# Fitting a minibinder to a MaoC family dehydratase

The surface this binder covers, on a MaoC family dehydratase from Actinomycetota, is a short helical stretch and the loop that follows it. It offers a tryptophan, an arginine and a run of mostly nonpolar residues. A 93-residue minibinder lies across it with two helices and their connecting loop.

The target sequence: MTTIDLSSVDVLAGLAGVEHGPTGWLTLTQDRIDTFAAITEDRQWIHVDPVRAAAGPFGGTIGHGYFTLSLVAHWIYELFPLPDGVTSINYGLNKVRFPAPVPVGSRLRMTATVQSFTPFDDGADAVIRCVIELAGAPKPACVAEPVLRLVRAV

The starting binder: GKLSPEERKEKRKENKKDAYKTLRTMFRKNKKVKEKYGEEFALSDDEMKEGLLIYFQKMFGVEEEWPSPDDPEERDRALRKLVKKVKKEVEAE

Co-folded model of the target and the binder:
């Protein structure tokens, strides 16, 4: 497993372009959808009403795109464990897309590729391209580019 | 990846056919929901339109151009017309 080394741009460039993963699978249960709907107050029938959604365009409920995006935080440190003395700040996101809807019961997993590092005096910003796979689908559930701000605690 | 004007027109036509088939399936399933659970649990005509709009947003994207963002009243009119048409067709089955 590759540990991120903030000591040089050449070492960080060696990480770029290498795909990590996949993670294990996570199943999107109706309980997970209902919980996310409750805490975000996004209770549209297509997410939380299985009876209406059974007649809907996807034959059942679907997850929220933002729930799928949130799984980046679940998996990213599994794929890129930080060395001691490095703190990661969730600085932002560049591009995010949701190419496929995620039906209830779907299995999701992630791969990730370091896209770039931008060093600065006391750390670096890492852009990581994350692809969340939807099992059995031709398109991913989510493609996202988180920006992690990595800071040395020296 | 950017489609030519001719390719976009053909894709839009295919998307409309897919939307029509999807809506037929929705009305058939809605009939079964009404029979099993009662009318209050079935999708209303407005919910059918909403469901089809969600389908368009997920399947067509901004780049697919149907319904057009620049003419929201024309889009709404077309969707309502399609919902009414398909409802009558499925009810006649």
């Amino acid at each position: 497993m590759t540990t991120i080394d903030l000591s040089s741009v050449d070492v960080l460039a060696g990480l770029a372009g290498v795909e990590h993963g996949p993670t294990g699978w996570l199943t999107l249960t109706q309980d997970r959808i209902d919980t996310f709907a409750a805490i975000t107050e996004d209770r549209q029938w297509i997410h939380v009403d299985p009876v209406r959604a059974a007649a809907g365009p996807f034959g059942g409920t679907i997850g929220h795109g933002y729930f799928t995006l949130s799984l980046v935080a679940h998996w990213i440190y599994e794929l890129f464990p930080l060395p001691d003395g490095v703190t990661s700040i969730n600085y932002g996101l560049n591009k995010v897309r949701f190419p496929a809807p995620v039906p209830v019961g779907s299995r999701l997993r992630m791969t990730a590729t370091v896209q770039s590092f931008t060093p600065f005096d006391d750390g670096a910003d890492a852009v990581i391209r994350c692809v969340i796979e939807l099992a059995g689908a031709p398109k991913p559930a989510c493609v996202a580019e988180p920006v992690l701000r990595l800071v040395r605690a020296v | 990846g950017k489609l030519s004007p001719e390719e976009r027109k053909e894709k839009r036509k295919e998307n409309k056919k897919d939307a029509y088939k999807t809506l037929r399936t929705m009305f058939r399933k809605n009939k079964k929901v009404k029979e099993k659970y009662g009318e209050e649990f079935a999708l209303s005509d407005d919910e059918m339109k909403e469901g089809l709009l969600i389908y368009f947003q997920k399947m067509f994207g901004v780049e697919e151009e149907w319904p057009s963002p620049d003419d929201p009243e024309e889009r709404d009119r077309a969707l309502r017309k399609l919902v009414k048409k398909v409802k009558k067709e499925v009810e006649a089955e």

All structures and outcomes here come from computer predictions, and none has been checked by experiment.

At the start, the binder's helix 1 rests against target A55, G56 and P57. The connecting loop passes target R52, and helix 2 runs from target Q44 and W45 to target F58. Mutations always refer to the binder. Each variant is built on and compared with the template, meaning the best design so far.

## The two helices and the target's loop

Is E50F+G51F predicted to be a gain, a loss or a wash? A loss. In helix 2, binder E50 hydrogen-bonds to target Q44 and W45, while G51 just grazes target W45 and P57. The variant has no reliable docked position, so its contacts can't be read. Phenylalanine cannot supply glutamate's side-chain hydrogen bonds, and two new rings may crowd the site.

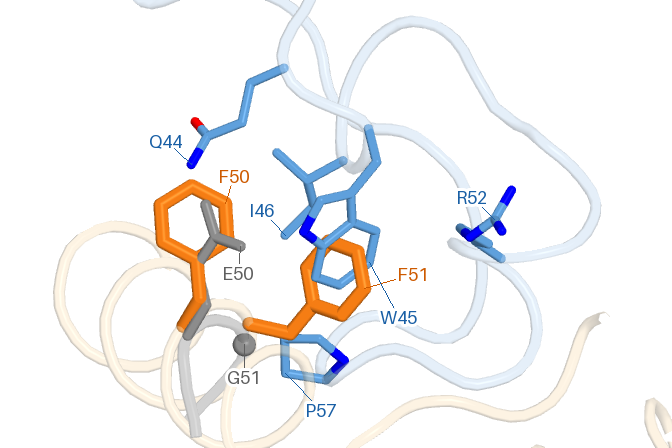
E50F+G51F overlaid on the template's pose near target Q44, W45, I46, R52 and P57, with old side chains gray, new ones orange and target residues blue. These views use one predicted model apiece and draw its polar contacts as dashes; the discussion ignores those that don't recur across predictions.

Would E47M+I54S be expected to bind less well than the template? Yes, less well. Binder E47 forms a salt bridge with target R52, and I54 nestles against target I46 and F58. The pair removes both a charge and a nonpolar anchor from helix 2. Either could explain why the binder no longer settles into a clear pose.

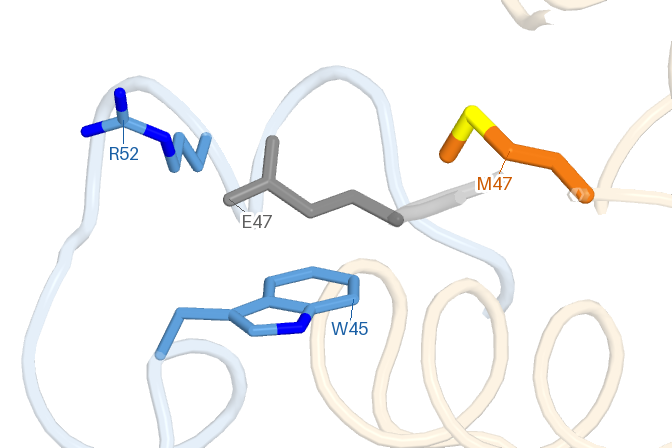
E47M overlaid on the template's pose, beside target W45 and R52.

Would one anticipate weaker predicted binding from T22I+M26L? Yes, it comes out weaker. In helix 1, binder T22 touches target P57, and M26 lies over target G56 and P57. Both replacements are nonpolar, yet the binder's placement becomes uncertain. Shape may matter here, since branched leucine cannot follow a surface as flexible methionine can.

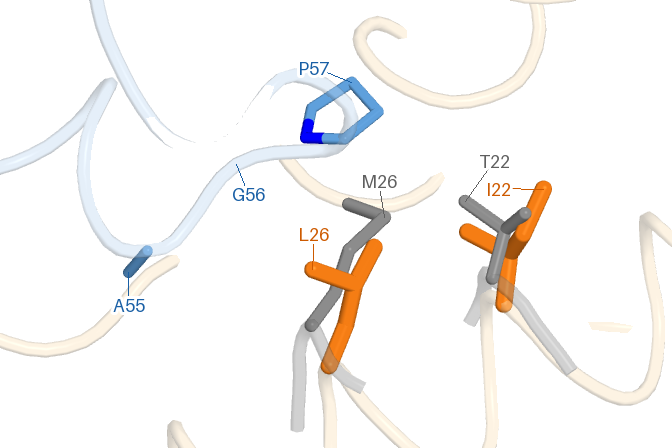
T22I+M26L beside target A55, G56 and P57.

How does M26N+F41L come out in the prediction? As a loss. Asparagine puts a short, polar group where binder M26 covers target G56 and P57, plausibly a poor match. F41, in the connecting loop, only brushes target V51 and R52. With no dependable model of the complex, the two effects can't be separated.

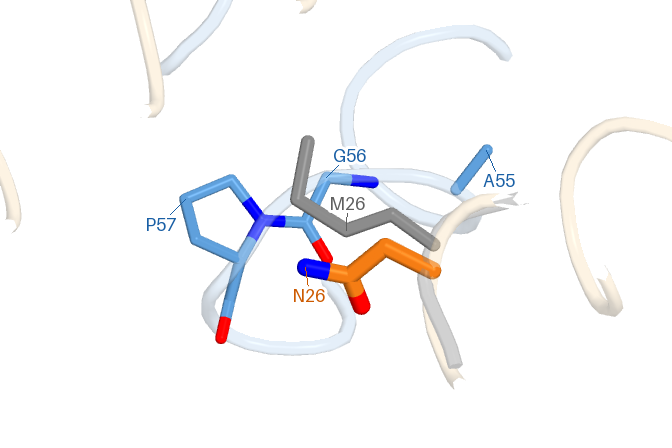
M26N overlaid on the template's pose, near target A55, G56 and P57.

## Facing the target's W45 and R52

Is E40Q+E47R predicted to bind less well than the template? Yes, and its docking is uncertain. Binder E40 hydrogen-bonds to target R52 through the backbone, which glutamine could in principle preserve. E47R turns that arginine's salt-bridge partner into another positive charge, so repulsion is a reasonable suspect.

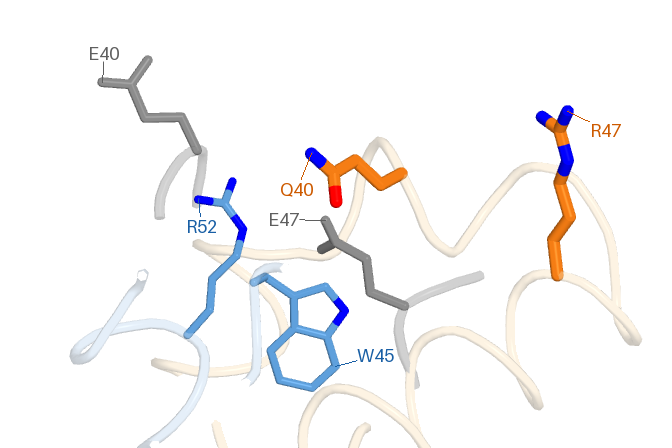
E40Q+E47R overlaid on the template's pose, with target W45 and R52.

Should we expect E47W alone to weaken binding? Yes, the prediction is weaker. Tryptophan gives up the salt bridge to target R52 and adds considerable bulk, and no convincing pose emerges. This mutation stands alone, so it shows directly that binder position 47 is sensitive.

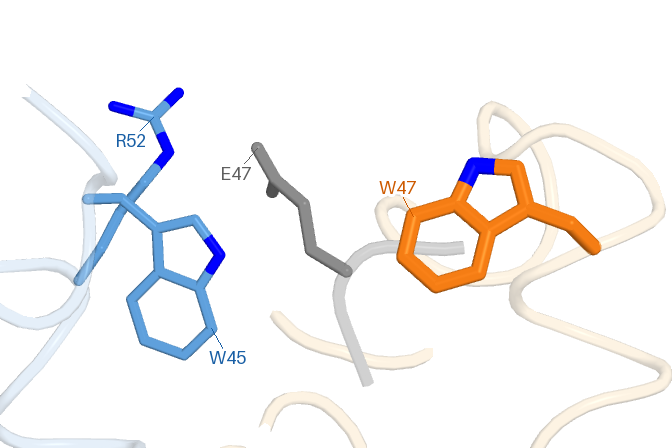
E47W overlaid on the template's pose, next to target W45 and R52.

A quick check on N15M+E47D: predicted gain, loss or wash? A gain, and it becomes the template. Binder position 15, in helix 1, has no lasting target contact as either residue. The shorter D47 trades the salt bridge for contact with target W45, and binder M59 now reaches target P101.

Aspartate keeps the negative charge that methionine, arginine and tryptophan lack, so a small acid may suit position 47. Still, the gain belongs to both mutations together.

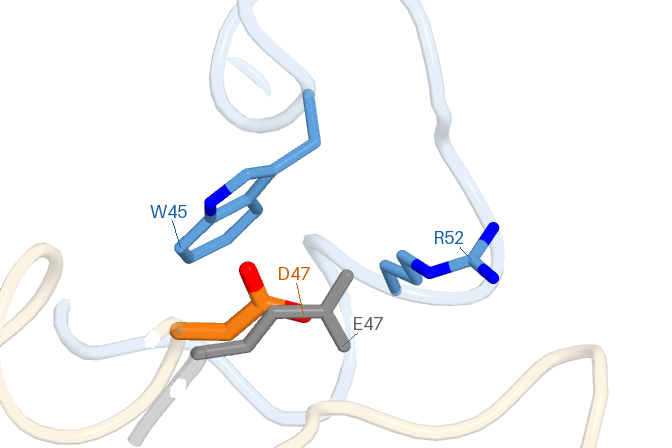
E47D alongside target W45 and R52.

## The far end of helix 2

Would K58F be expected to bind less well than the template? No, it is predicted to bind far better. Binder K58 leans on target F58 (the shared number is a coincidence) and P101. The new phenylalanine keeps both, adds target P99 and A100, and makes a backbone hydrogen bond to target K139.

Elsewhere, binder D47 gains a hydrogen bond to target W45 and I54 gains contact with target F58, while M59 lets go of target P101. An aromatic ring probably fits this nonpolar patch of prolines and phenylalanine better than a charged lysine. K58F joins the template.

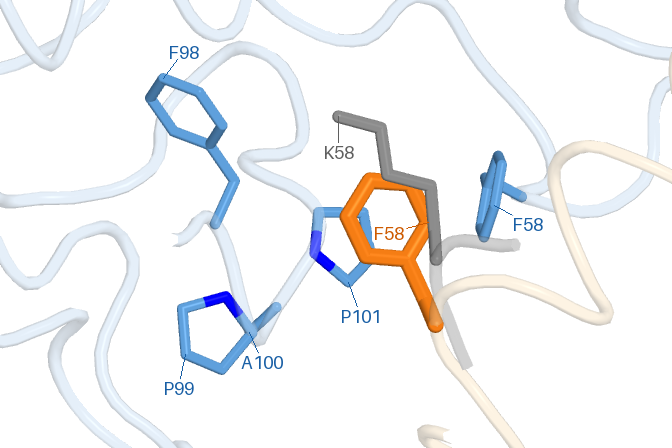
Binder K58F among target F58, F98, P99, A100 and P101.

## Helix 1, the connecting loop and the margins

Would one expect weaker binding from M26I+N30L? Yes, far weaker binding is predicted. In the template, binder M26 covers target G56 and P57, and N30 touches target A55. The variant cannot be placed with any certainty. Leucine, asparagine and isoleucine at position 26 have all appeared in losing variants, which suggests methionine's reach matters, though each came with a second mutation.

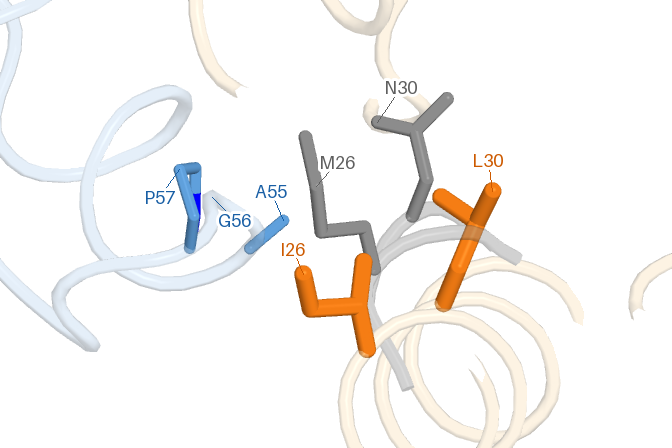
M26I+N30L near target A55, G56 and P57.

Does F41K+F56L compute as a gain, a loss or a wash? A gain, and both mutations carry forward. Binder K41 skims target V51 and R52 just as the phenylalanine does, and position 56 in helix 2 has no persistent target contact either way. Binder D47 does pick up a salt bridge to target R52. That may reflect a subtle repositioning, but the mutated residues' own contacts don't explain the result.

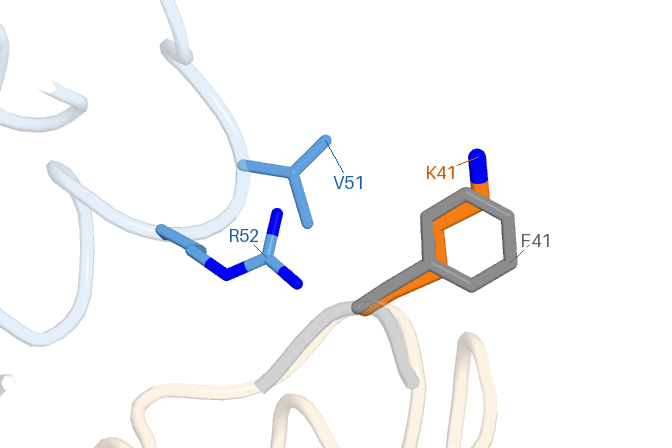
F41K beside target V51 and R52.

Is E40K+M59E expected to bind less well than the template? No, about as well, so the template stays. Binder K40 keeps the hydrogen bond to target R52, as fits a bond made through the backbone. M59 has no regular partner, and its glutamate replacement only fleetingly meets target K139, apparently too little to matter.

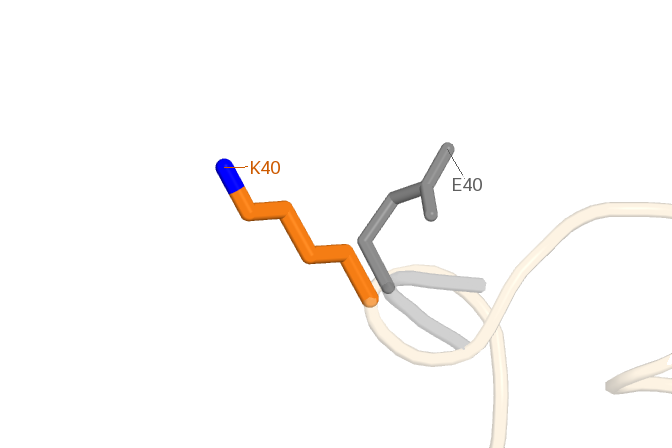
E40K, with no target residue close enough to draw.

Should we anticipate weaker modelled binding from R24K? No, comparable binding is predicted, and the mutation is not kept. Neither positive side chain holds a target contact from this spot on helix 1. Binder T22 regains its touch on target P57 while D47 loses its hydrogen bond to target W45, with no evident net effect.

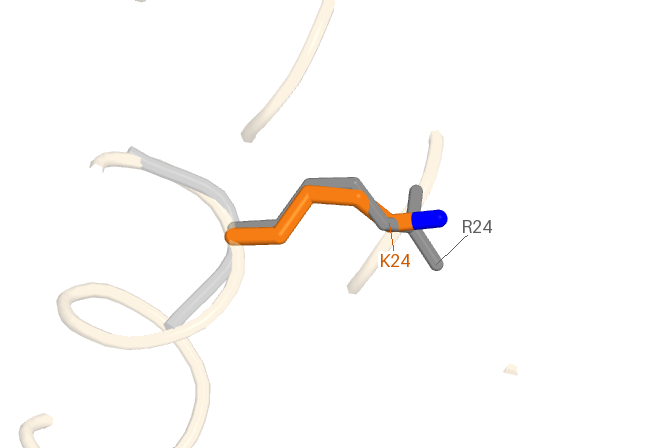
R24K, with no target residue near enough to show.

## The middle of helix 2 and the flanking loops

What is the forecast for Y55K: gain, loss or wash? A wash, leaving the template unchanged. Binder Y55 rests against target P57 and F58, and lysine reaches both too. Its long hydrocarbon stem can probably stand in for the ring.

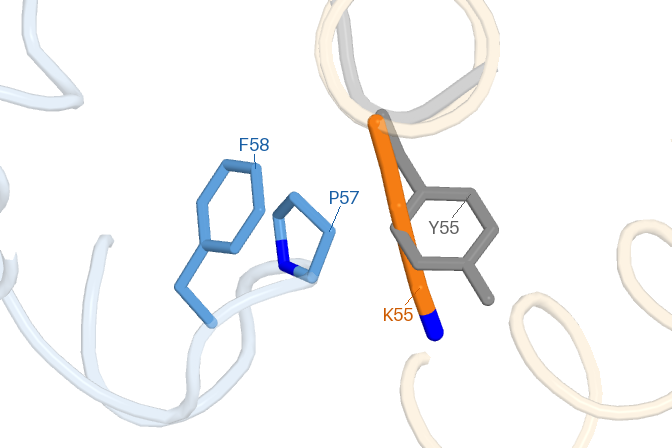
Y55K against target P57 and F58.

Would G51F+Y55N be predicted to bind less well than the template? Yes, far less well. Where binder G51 scarcely meets the target, phenylalanine presses against target W45, I46, G56, P57 and F58. The short N55 keeps target P57 but misses target F58. Meanwhile, binder A42 loses its backbone hydrogen bond to target R52, and E50 loses its contact with target Q44 and its hydrogen bond to target W45.

The ring may wedge the binder out of position, gaining contacts locally at its neighbors' expense. Both variants containing G51F lose, though neither tests it alone.

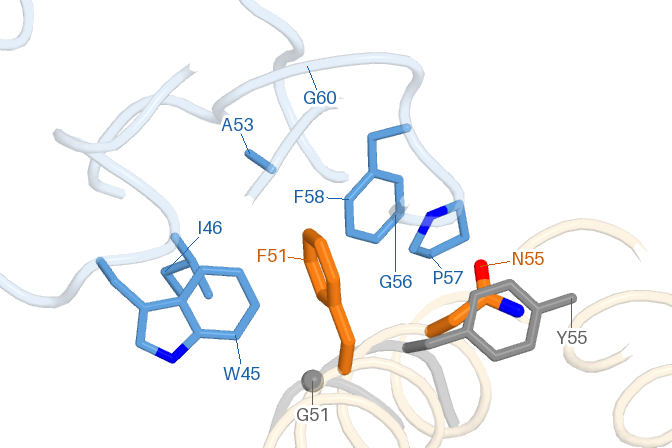
G51F+Y55N with target W45, I46, G56, P57 and F58.

Is E40K+E65L predicted to bind less well than the template? No, similar binding is expected, and neither mutation is adopted. Binder K40 again preserves the backbone hydrogen bond to target R52. Position 65, in a loop beyond helix 2, stays out of steady reach of the target as either residue.

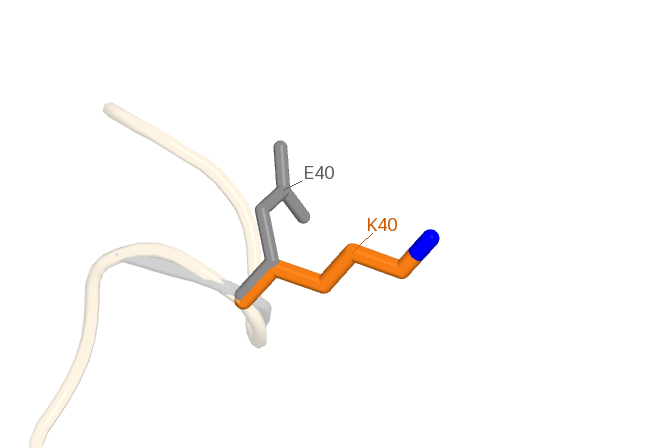
E40K in the E40K+E65L variant, with no target residue within drawing distance.

## What this target wants from a binder

The best design carries N15M+F41K+E47D+F56L+K58F. It has a confidently modelled interface and is predicted to bind far better than the starting binder.

Its sequence: GKLSPEERKEKRKEMKKDAYKTLRTMFRKNKKVKEKYGEEKALSDDDMKEGLLIYLQFMFGVEEEWPSPDDPEERDRALRKLVKKVKKEVEAE

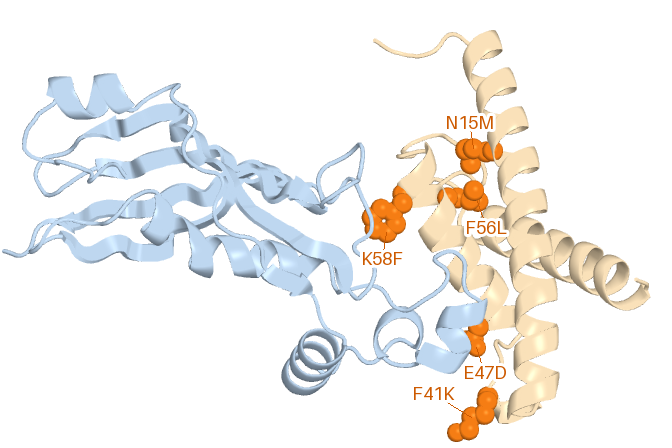
The final complex, with the target pale blue, the binder pale orange and side chains that differ from the start as orange spheres.

The predictions most clearly favor phenylalanine at binder position 58, against target F58 and P99 through P101. They also favor an acid at binder position 47, where aspartate engages target W45 and R52.

Several other binder residues look worth preserving, though the evidence comes from paired mutations. M26 gives flexible, nonpolar cover to target G56 and P57. E50 hydrogen-bonds to target Q44 and W45, I54 meets target I46 and F58, and G51 leaves room between them. In the connecting loop, positions 40 and 42 hold target R52 through backbone hydrogen bonds, while L43 sits against target W45, R52 and A55.

There is latitude at binder position 55, where long tyrosine and lysine both serve, and at positions 24, 40, 59 and 65. The predictions argue against losing the acid at 47, adding bulk at 51, putting a small polar residue at 54 or replacing the methionine at 26.